# Side-chain requirements for a nanobody against peptide deformylase

The site considered here, on peptide deformylase from Amedibacillus dolichus, poses a problem of mixed chemistry. Much of it is nonpolar, but it also includes a lysine and a glutamate, so a binder must cover hydrocarbon while accommodating charges of both signs. All structures and changes in binding described below are computed predictions, not measurements.

Target sequence: MRPAVGIAAIQLGIPKKMLAVVVPDEEGNSQEFALANARIVSESVQLSYLKNGEGCLSVEKEHQGLVPRHARITVKAYDLLQDKEITIKASDYLAIVLQHEIDHFSGTLFYDRINQNDPWHAEKDSIIIE

Starting nanobody: QVQLQESGGGLVQPGGSLRLSCTASESSPSILAMGWYRQISGKERELVARIIPALGETDYSDSVKGRFTITRDNTKNTVYLQMNSLKRGDTAVYYCNAFLIYRGQLENIWGQGTQVTVSS

This is the structural model for those sequences.
Amino acid sequence: MRPAVGIAAIQLGIPKKMLAVVVPDEEGNSQEFALANARIVSESVQLSYLKNGEGCLSVEKEHQGLVPRHARITVKAYDLLQDKEITIKASDYLAIVLQHEIDHFSGTLFYDRINQNDPWHAEKDSIIIE
Amino acid sequence: QVQLQESGGGLVQPGGSLRLSCTASESSPSILAMGWYRQISGKERELVARIIPALGETDYSDSVKGRFTITRDNTKNTVYLQMNSLKRGDTAVYYCNAFLIYRGQLENIWGQGTQVTVSS
Repeated sequence: MRPAVGIAAIQLGIPKKMLAVVVPDEEGNSQEFALANARIVSESVQLSYLKNGEGCLSVEKEHQGLVPRHARITVKAYDLLQDKEITIKASDYLAIVLQHEIDHFSGTLFYDRINQNDPWHAEKDSIIIE
Repeated sequence: QVQLQESGGGLVQPGGSLRLSCTASESSPSILAMGWYRQISGKERELVARIIPALGETDYSDSVKGRFTITRDNTKNTVYLQMNSLKRGDTAVYYCNAFLIYRGQLENIWGQGTQVTVSS
């Protein structure tokens, strides 16, 4: 029932390094990206987590636990909506969503990153995002 | 909410042709992928043809390559499936599918389906 905020093309059966995300900006307007060949070119040491974990359209079974993400990232990609190369500096929810979708390019799913010994463990000085 | 309007199905003899069309109902969605799947009676829905506008790419299932052609009319948010050299095995319900961004939402939309029957 949760609305999708991001998707990778492979989840639609399209074997391309392509993703789309729609997240609100600080003014409540939709911030939309459709990206090809997105790659993370820098990342923070500080981690962040969605408080209640993550889900994925292609994964029917829920996997409980915190998914460690870098709190801030810089992504380079070709923007399919603007038809040009762009650089995205992302934090907070956008950073988590982008990392989730980029993981699909290598076949990594969110639950591959959950700490199996202590699924709800958050590193000290990390950010918890509602 | 975006809806898909399909047309062009019907009854045709083996070797014949049909052209399906599918139009997204709202103006100016960003179409990321659009195309057709089909469901042969008693089987799972399967890809027939898909266009990925931003990459300039098309995908076809092996069973239709060389016989079916998908094209897009950017000005009308419409895709067409030209089906030539139809075989009895092409009999199915054909569903239009679109994955798009519209007014701040990611939407994966299906049409109601149109019957294609290949029979003498």

Residues are numbered sequentially along each chain, not by an antibody scheme. The starting binder engages the target through two loops: CDR2 lies against target Ile14, Lys16, Met18 and Leu80, while CDR3 reaches target Ile7, Leu12, Val22 and Glu32, among others.

## 1. Positions 32, 50 and 103

The first candidate has methionine in place of Leu32, lysine in place of Arg50 and asparagine in place of Arg103. According to the prediction, these changes make the binder worse at holding the target.

Binder Arg50 originally rests on target Ile14 and hydrogen-bonds to the target backbone at Gly13, whereas the other two residues make little contact. Lysine may fail to reproduce arginine's reach and bonding geometry, but the candidate cannot be placed reliably, and no single change can be blamed. The starting design is retained.

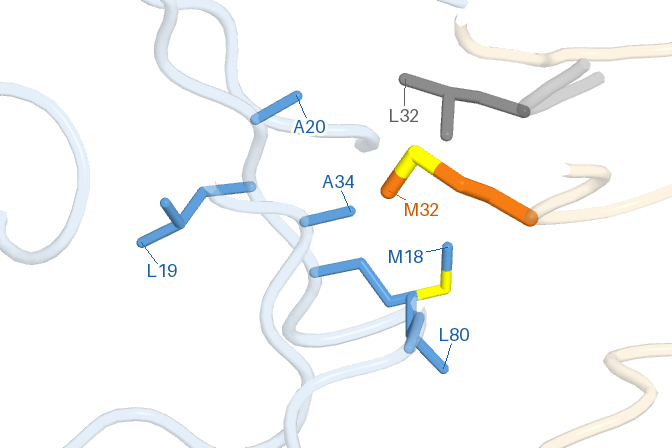
Methionine (orange) in place of binder Leu32 (gray), with target residues including Met18, Ala20 and Ala34 in blue. Here and below, any dashes link polar atoms that lie close in one sampled model; the description keeps to bonds found in a majority of the models.

## 2. Position 104

With leucine in place of Gly104, the complex is predicted to be less tight than that of the best design so far.

The binder's glycine makes a backbone hydrogen bond to target Glu32. The candidate has no dependable pose, so it is only an inference that a wholly nonpolar side chain sits poorly beside this carboxylate. The change is dropped.

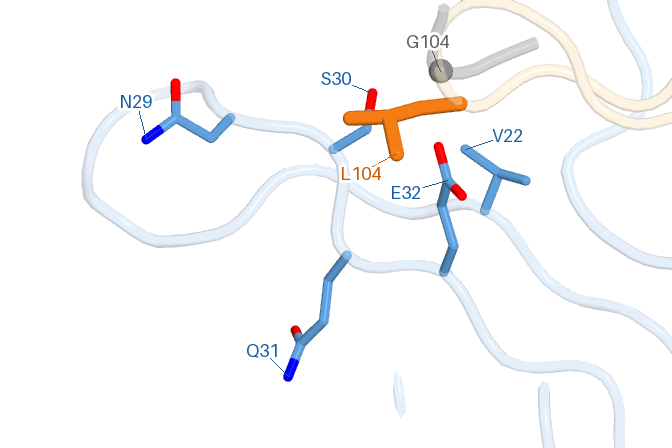
Leucine in place of binder Gly104, laid onto the earlier design's pose, with target Val22, Ser30 and Glu32.

## 3. Position 104

With arginine in place of Gly104, predicted binding stays about level.

Arginine lies against target Ser30 and Glu32 instead of making the backbone hydrogen bond. Elsewhere, contacts with target Lys16 and Leu12 appear, while binder Ile101 leaves target Glu32 and binder Leu106 leaves target Val5. These exchanges may cancel, and the position appears to have room for a flexible, charged side chain. Glycine is kept.

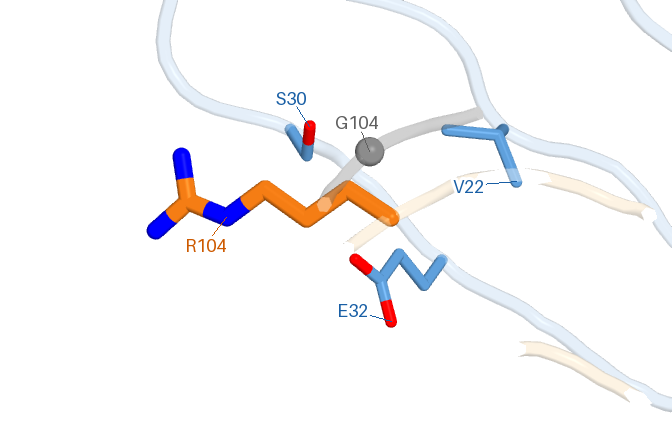
Arginine in place of binder Gly104, with target Val22, Ser30 and Glu32.

## 4. Position 52

Phenylalanine in place of Ile52 is predicted to make the binder no better or worse at holding the target.

The ring keeps isoleucine's contacts with target Ile14 and Met18 and adds target Lys16, but binder Arg50 loses its hydrogen bond to target Gly13. A larger hydrophobic group thus seems acceptable without offering a net benefit, and isoleucine stays.

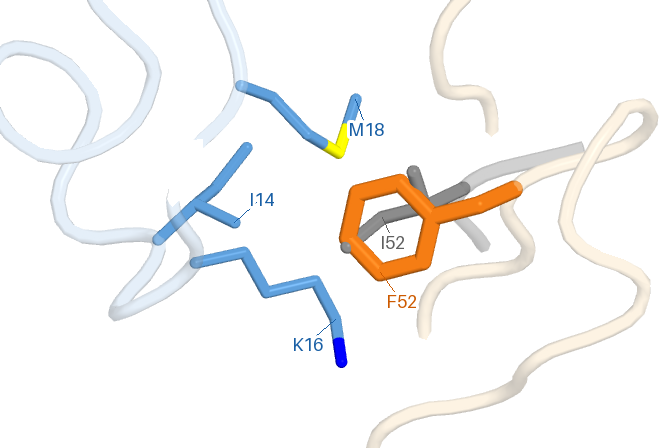
Phenylalanine in place of binder Ile52, with target Ile14, Lys16 and Met18.

## 5. Position 99

The candidate with tyrosine in place of Phe99 is expected to bind less tightly than the best design so far.

Binder Phe99 sits against target Ile7 and Leu12, whose side chains cannot form hydrogen bonds. Burying a hydroxyl there plausibly strips it of water without compensation, although no trustworthy pose is available to confirm this. Phenylalanine is retained.

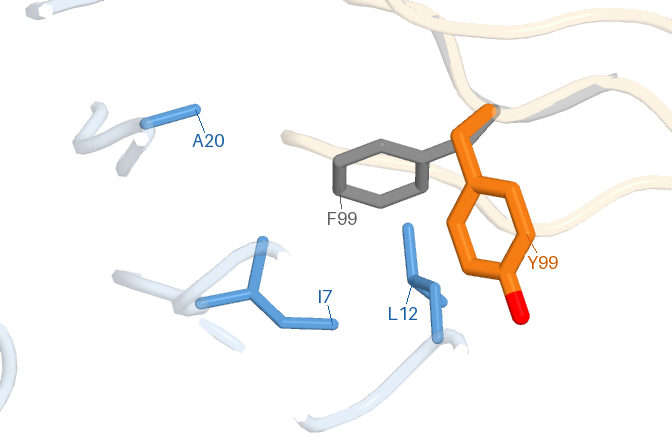
Tyrosine in place of binder Phe99, laid onto the earlier design's pose, with target Ile7, Leu12 and Ala20.

## 6. Positions 57, 58 and 100

With aspartate in place of Glu57, isoleucine in place of Thr58 and alanine in place of Leu100, predicted binding goes up.

The shorter acid preserves both packing and a salt bridge with target Lys16, while binder positions 58 and 100 make no lasting contact before or after. That lysine also gains packing from binder Ile52 and a salt bridge from binder Asp59. Binder Leu106 exchanges target Val5 for Ile7, and binder Arg50 loses its hydrogen bond. Better enclosure of the lysine may contribute, but no change can be credited individually. All three are carried forward.

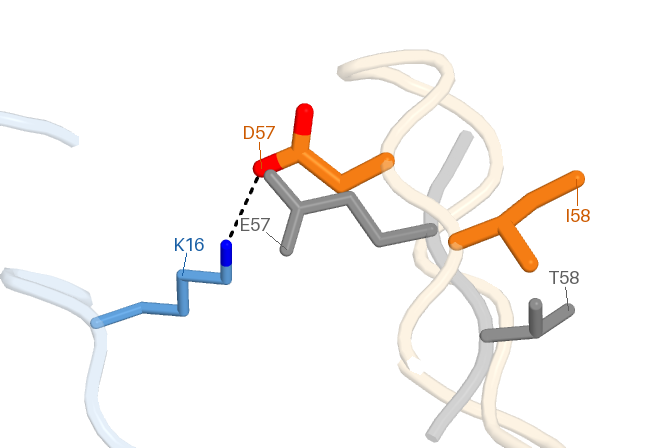
Aspartate in place of binder Glu57 and isoleucine in place of binder Thr58, with target Lys16.

## 7. Position 52

According to the prediction, glutamine in place of Ile52 makes the binder far worse at holding the target.

Isoleucine now lies against target Lys16 and Met18, and the glutamine candidate finds no convincing placement. Since phenylalanine is tolerated in the earlier design, polarity is a likelier cause than size: an amide is a poor partner for methionine or the hydrocarbon stem of lysine. The change is discarded.

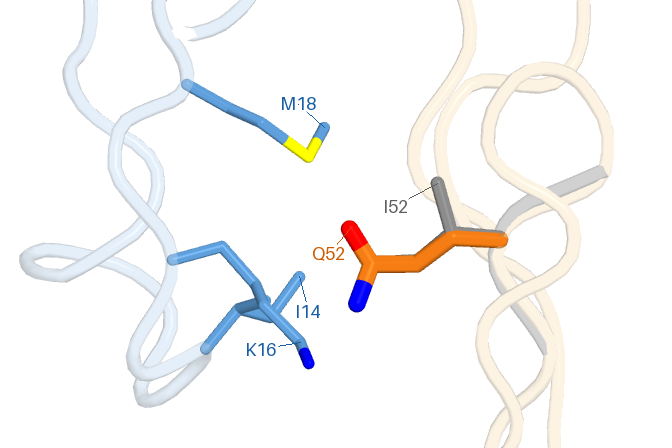
Glutamine in place of binder Ile52, laid onto the earlier design's pose, with target Ile14, Lys16 and Met18.

## 8. Position 54

With glycine in place of Ala54, the modelled complex is about as tight as that of the best design so far.

Alanine's methyl group rests on target Leu80, whereas glycine only grazes target Tyr78, Leu80 and Asp83. The methyl contact apparently contributes little. Alanine nevertheless remains.

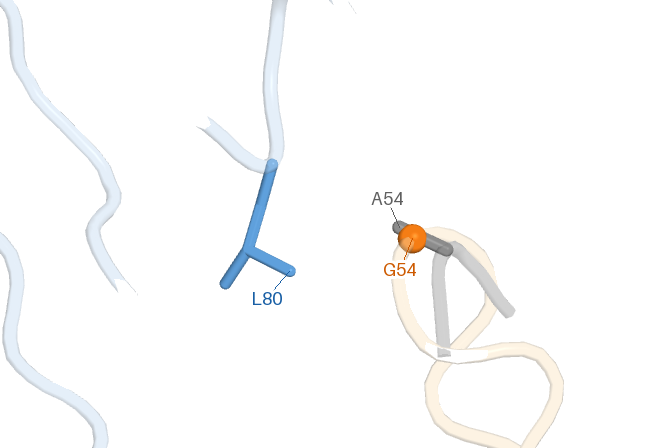
Glycine in place of binder Ala54, with target Leu80.

## 9. Position 55

With proline in place of Leu55, computed binding falls sharply.

Binder Leu55 spans target Met18, Ala36 and Leu80. Proline offers less reach toward this nonpolar patch and constrains the loop's backbone. Either effect could matter, but the candidate's pose is too uncertain to distinguish them. Leucine is kept.

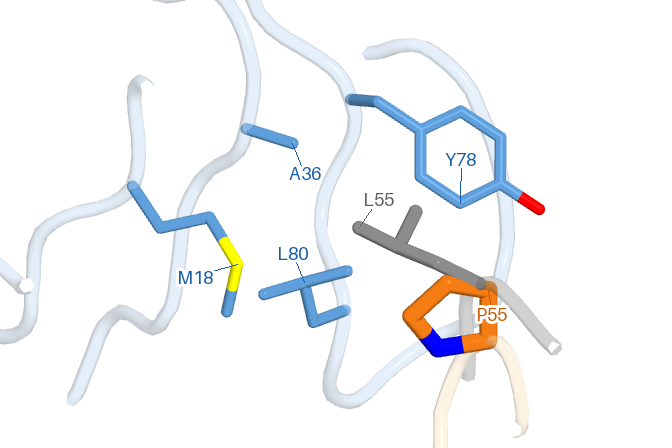
Proline in place of binder Leu55, with target Met18, Ala36, Tyr78 and Leu80.

## 10. Position 28

Asparagine in place of Ser28 is predicted to make the binder better at holding the target.

Neither residue at this CDR1 position touches the target consistently, so the contacts do not explain the gain. Asn28 joins the best design so far.

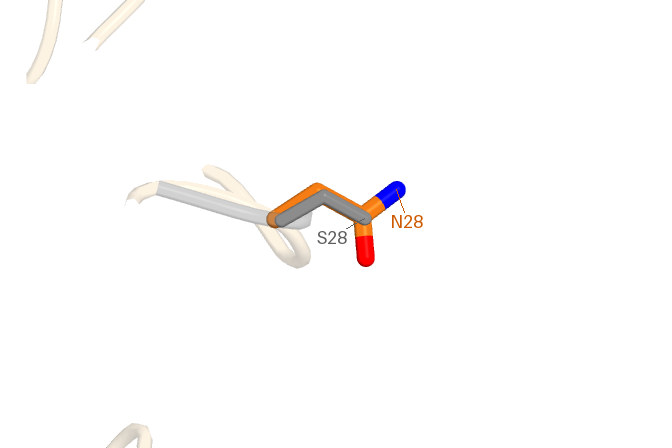
Asparagine in place of binder Ser28, with no target residue close enough to be drawn.

## 11. Position 55

The candidate with isoleucine in place of Leu55 is expected to bind far less tightly than the best design so far.

Leucine here contacts target Met18 and Leu80, but isoleucine merely brushes the latter. Binder Asp59 also loses its salt bridge to target Lys16, and binder Gly104 its hydrogen bond to target Glu32. Because the two residues are isomers, shape is the probable cause: branching next to the backbone seems not to fit. The change is dropped.

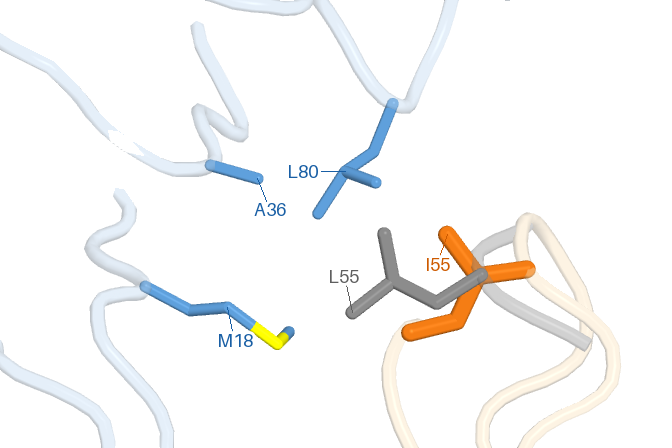
Isoleucine in place of binder Leu55, with target Met18, Ala36 and Leu80.

## 12. Positions 50, 101 and 106

With leucine in place of Arg50, arginine in place of Ile101 and isoleucine in place of Leu106, predicted binding drops steeply.

Beforehand, binder Arg50 contacts target Ile14, binder Ile101 contacts target Glu32, and binder Leu106 covers target Gly6, Ile7, Ala20 and Val22. No reliable pose emerges afterward. A long, charged residue at position 101 might disturb nearby nonpolar packing, but the effects cannot be separated. The candidate is set aside.

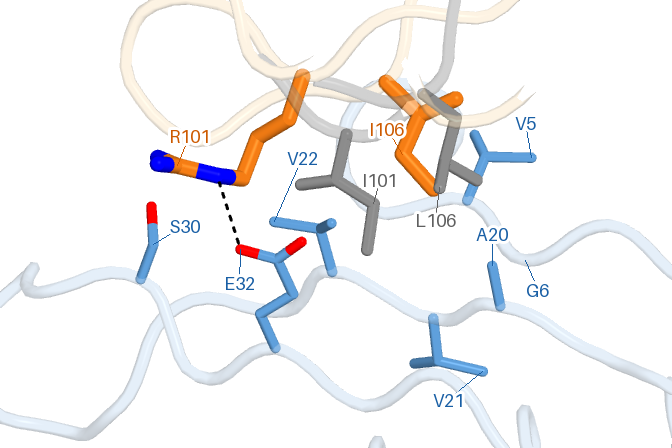
Isoleucine in place of binder Leu106 and arginine in place of binder Ile101, with target residues including Gly6, Ala20, Val22 and Glu32.

## 13. Position 106

According to the prediction, isoleucine in place of Leu106, on its own, makes the binder far better at holding the target.

Isoleucine retains target Gly6, Ile7, Ala20 and Val22 and adds Val21, while binder Ile101 gains target Ala20. Its branching appears to fit these target strands more closely. The preceding candidate's loss therefore probably involves position 50, position 101 or both. Ile106 is carried forward.

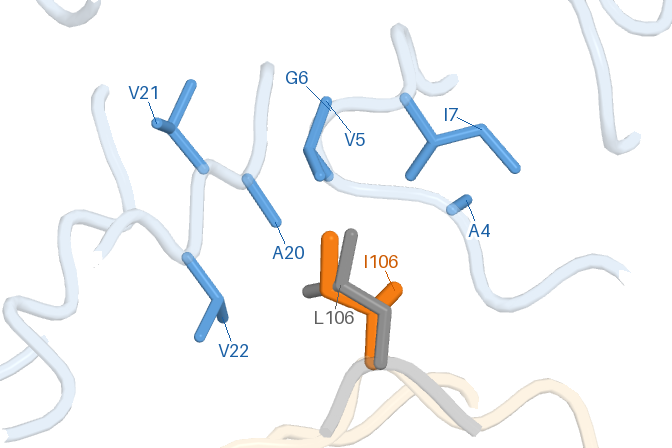
Isoleucine in place of binder Leu106, with target residues including Gly6, Ile7, Ala20, Val21 and Val22.

## 14. Positions 101, 103 and 106

This candidate has asparagine in place of Ile101, lysine in place of Arg103 and leucine in place of Ile106. Its modelled complex is far less tight than that of the best design so far.

Binder Asn101 hydrogen-bonds to target Glu32 but gives up packing on target Ala20 and Glu32, while position 103 remains peripheral. The pose shifts: binder Leu106 trades target Gly6, Val21 and Val22 for Ala9 and Leu19, and binder Arg50 and Ala54 lose target Ile14 and Leu80, respectively. Reversing the gain at position 106 probably explains some of the loss. None of the changes is kept.

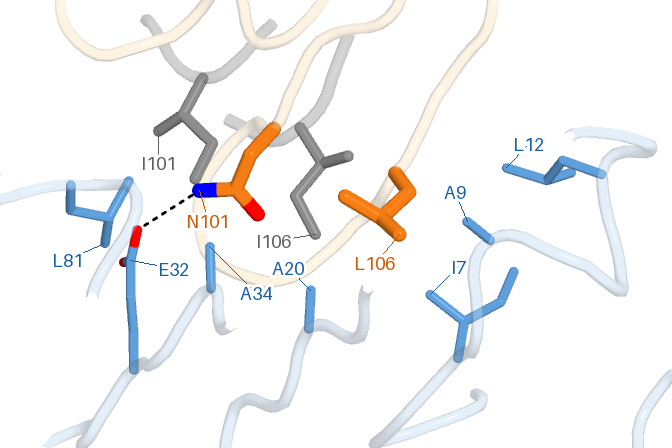
Leucine in place of binder Ile106 and asparagine in place of binder Ile101, with the old binder laid onto the new pose near target Ile7, Ala9, Ala20 and Glu32.

## 15. Position 59

With glutamate in place of Asp59, predicted binding is essentially unchanged.

The longer acid loses the salt bridge to target Lys16 and only skims target Pro15. That bridge seems dispensable, perhaps because binder Asp57 also pairs with the lysine. Aspartate stays.

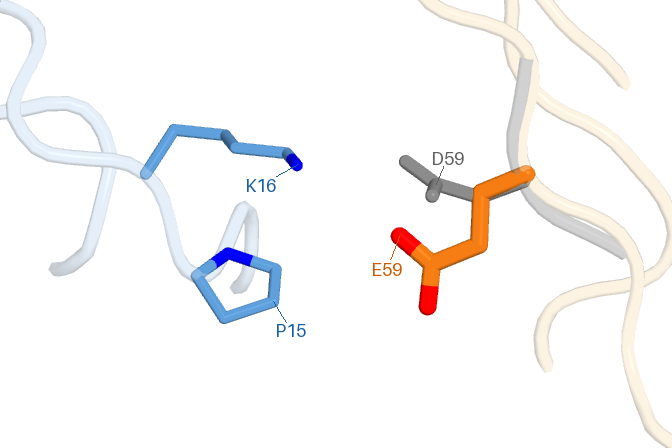
Glutamate in place of binder Asp59, with target Pro15 and Lys16.

## The resulting design and its interface

The best design overall is candidate 13, which is predicted to bind far better than the starting nanobody. It differs by Asn28, Asp57, Ile58, Ala100 and Ile106.

Final sequence: QVQLQESGGGLVQPGGSLRLSCTASESNPSILAMGWYRQISGKERELVARIIPALGDIDYSDSVKGRFTITRDNTKNTVYLQMNSLKRGDTAVYYCNAFAIYRGQIENIWGQGTQVTVSS

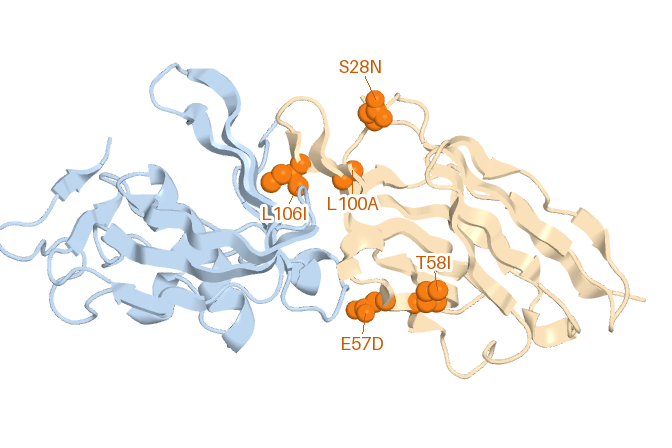
The whole final complex, with the target pale blue, the binder pale orange and side chains that differ from the start as orange spheres.

The predictions favor nonpolar side chains of particular shapes. In the binder's CDR3, these are isoleucine at 106, against target Gly6, Ile7 and Ala20 to Val22, and phenylalanine at 99, against target Ile7 and Leu12. In CDR2, they are isoleucine or phenylalanine at 52, beside target Met18, and leucine at 55, beside target Leu80. The favored design also pairs an acid at 57 with target Lys16 and retains binder Arg50 and Ile101, although none of these is tested alone. Asparagine at binder position 28 helps for reasons the contacts leave open, while positions 54 and 59 tolerate the conservative changes tried.

The predictions disfavor glutamine at binder position 52, proline or isoleucine at 55, tyrosine at 99 and leucine at 104. Above all, they argue against treating leucine and isoleucine as interchangeable, since this target prefers leucine at binder position 55 and isoleucine at 106, by a wide margin in each case.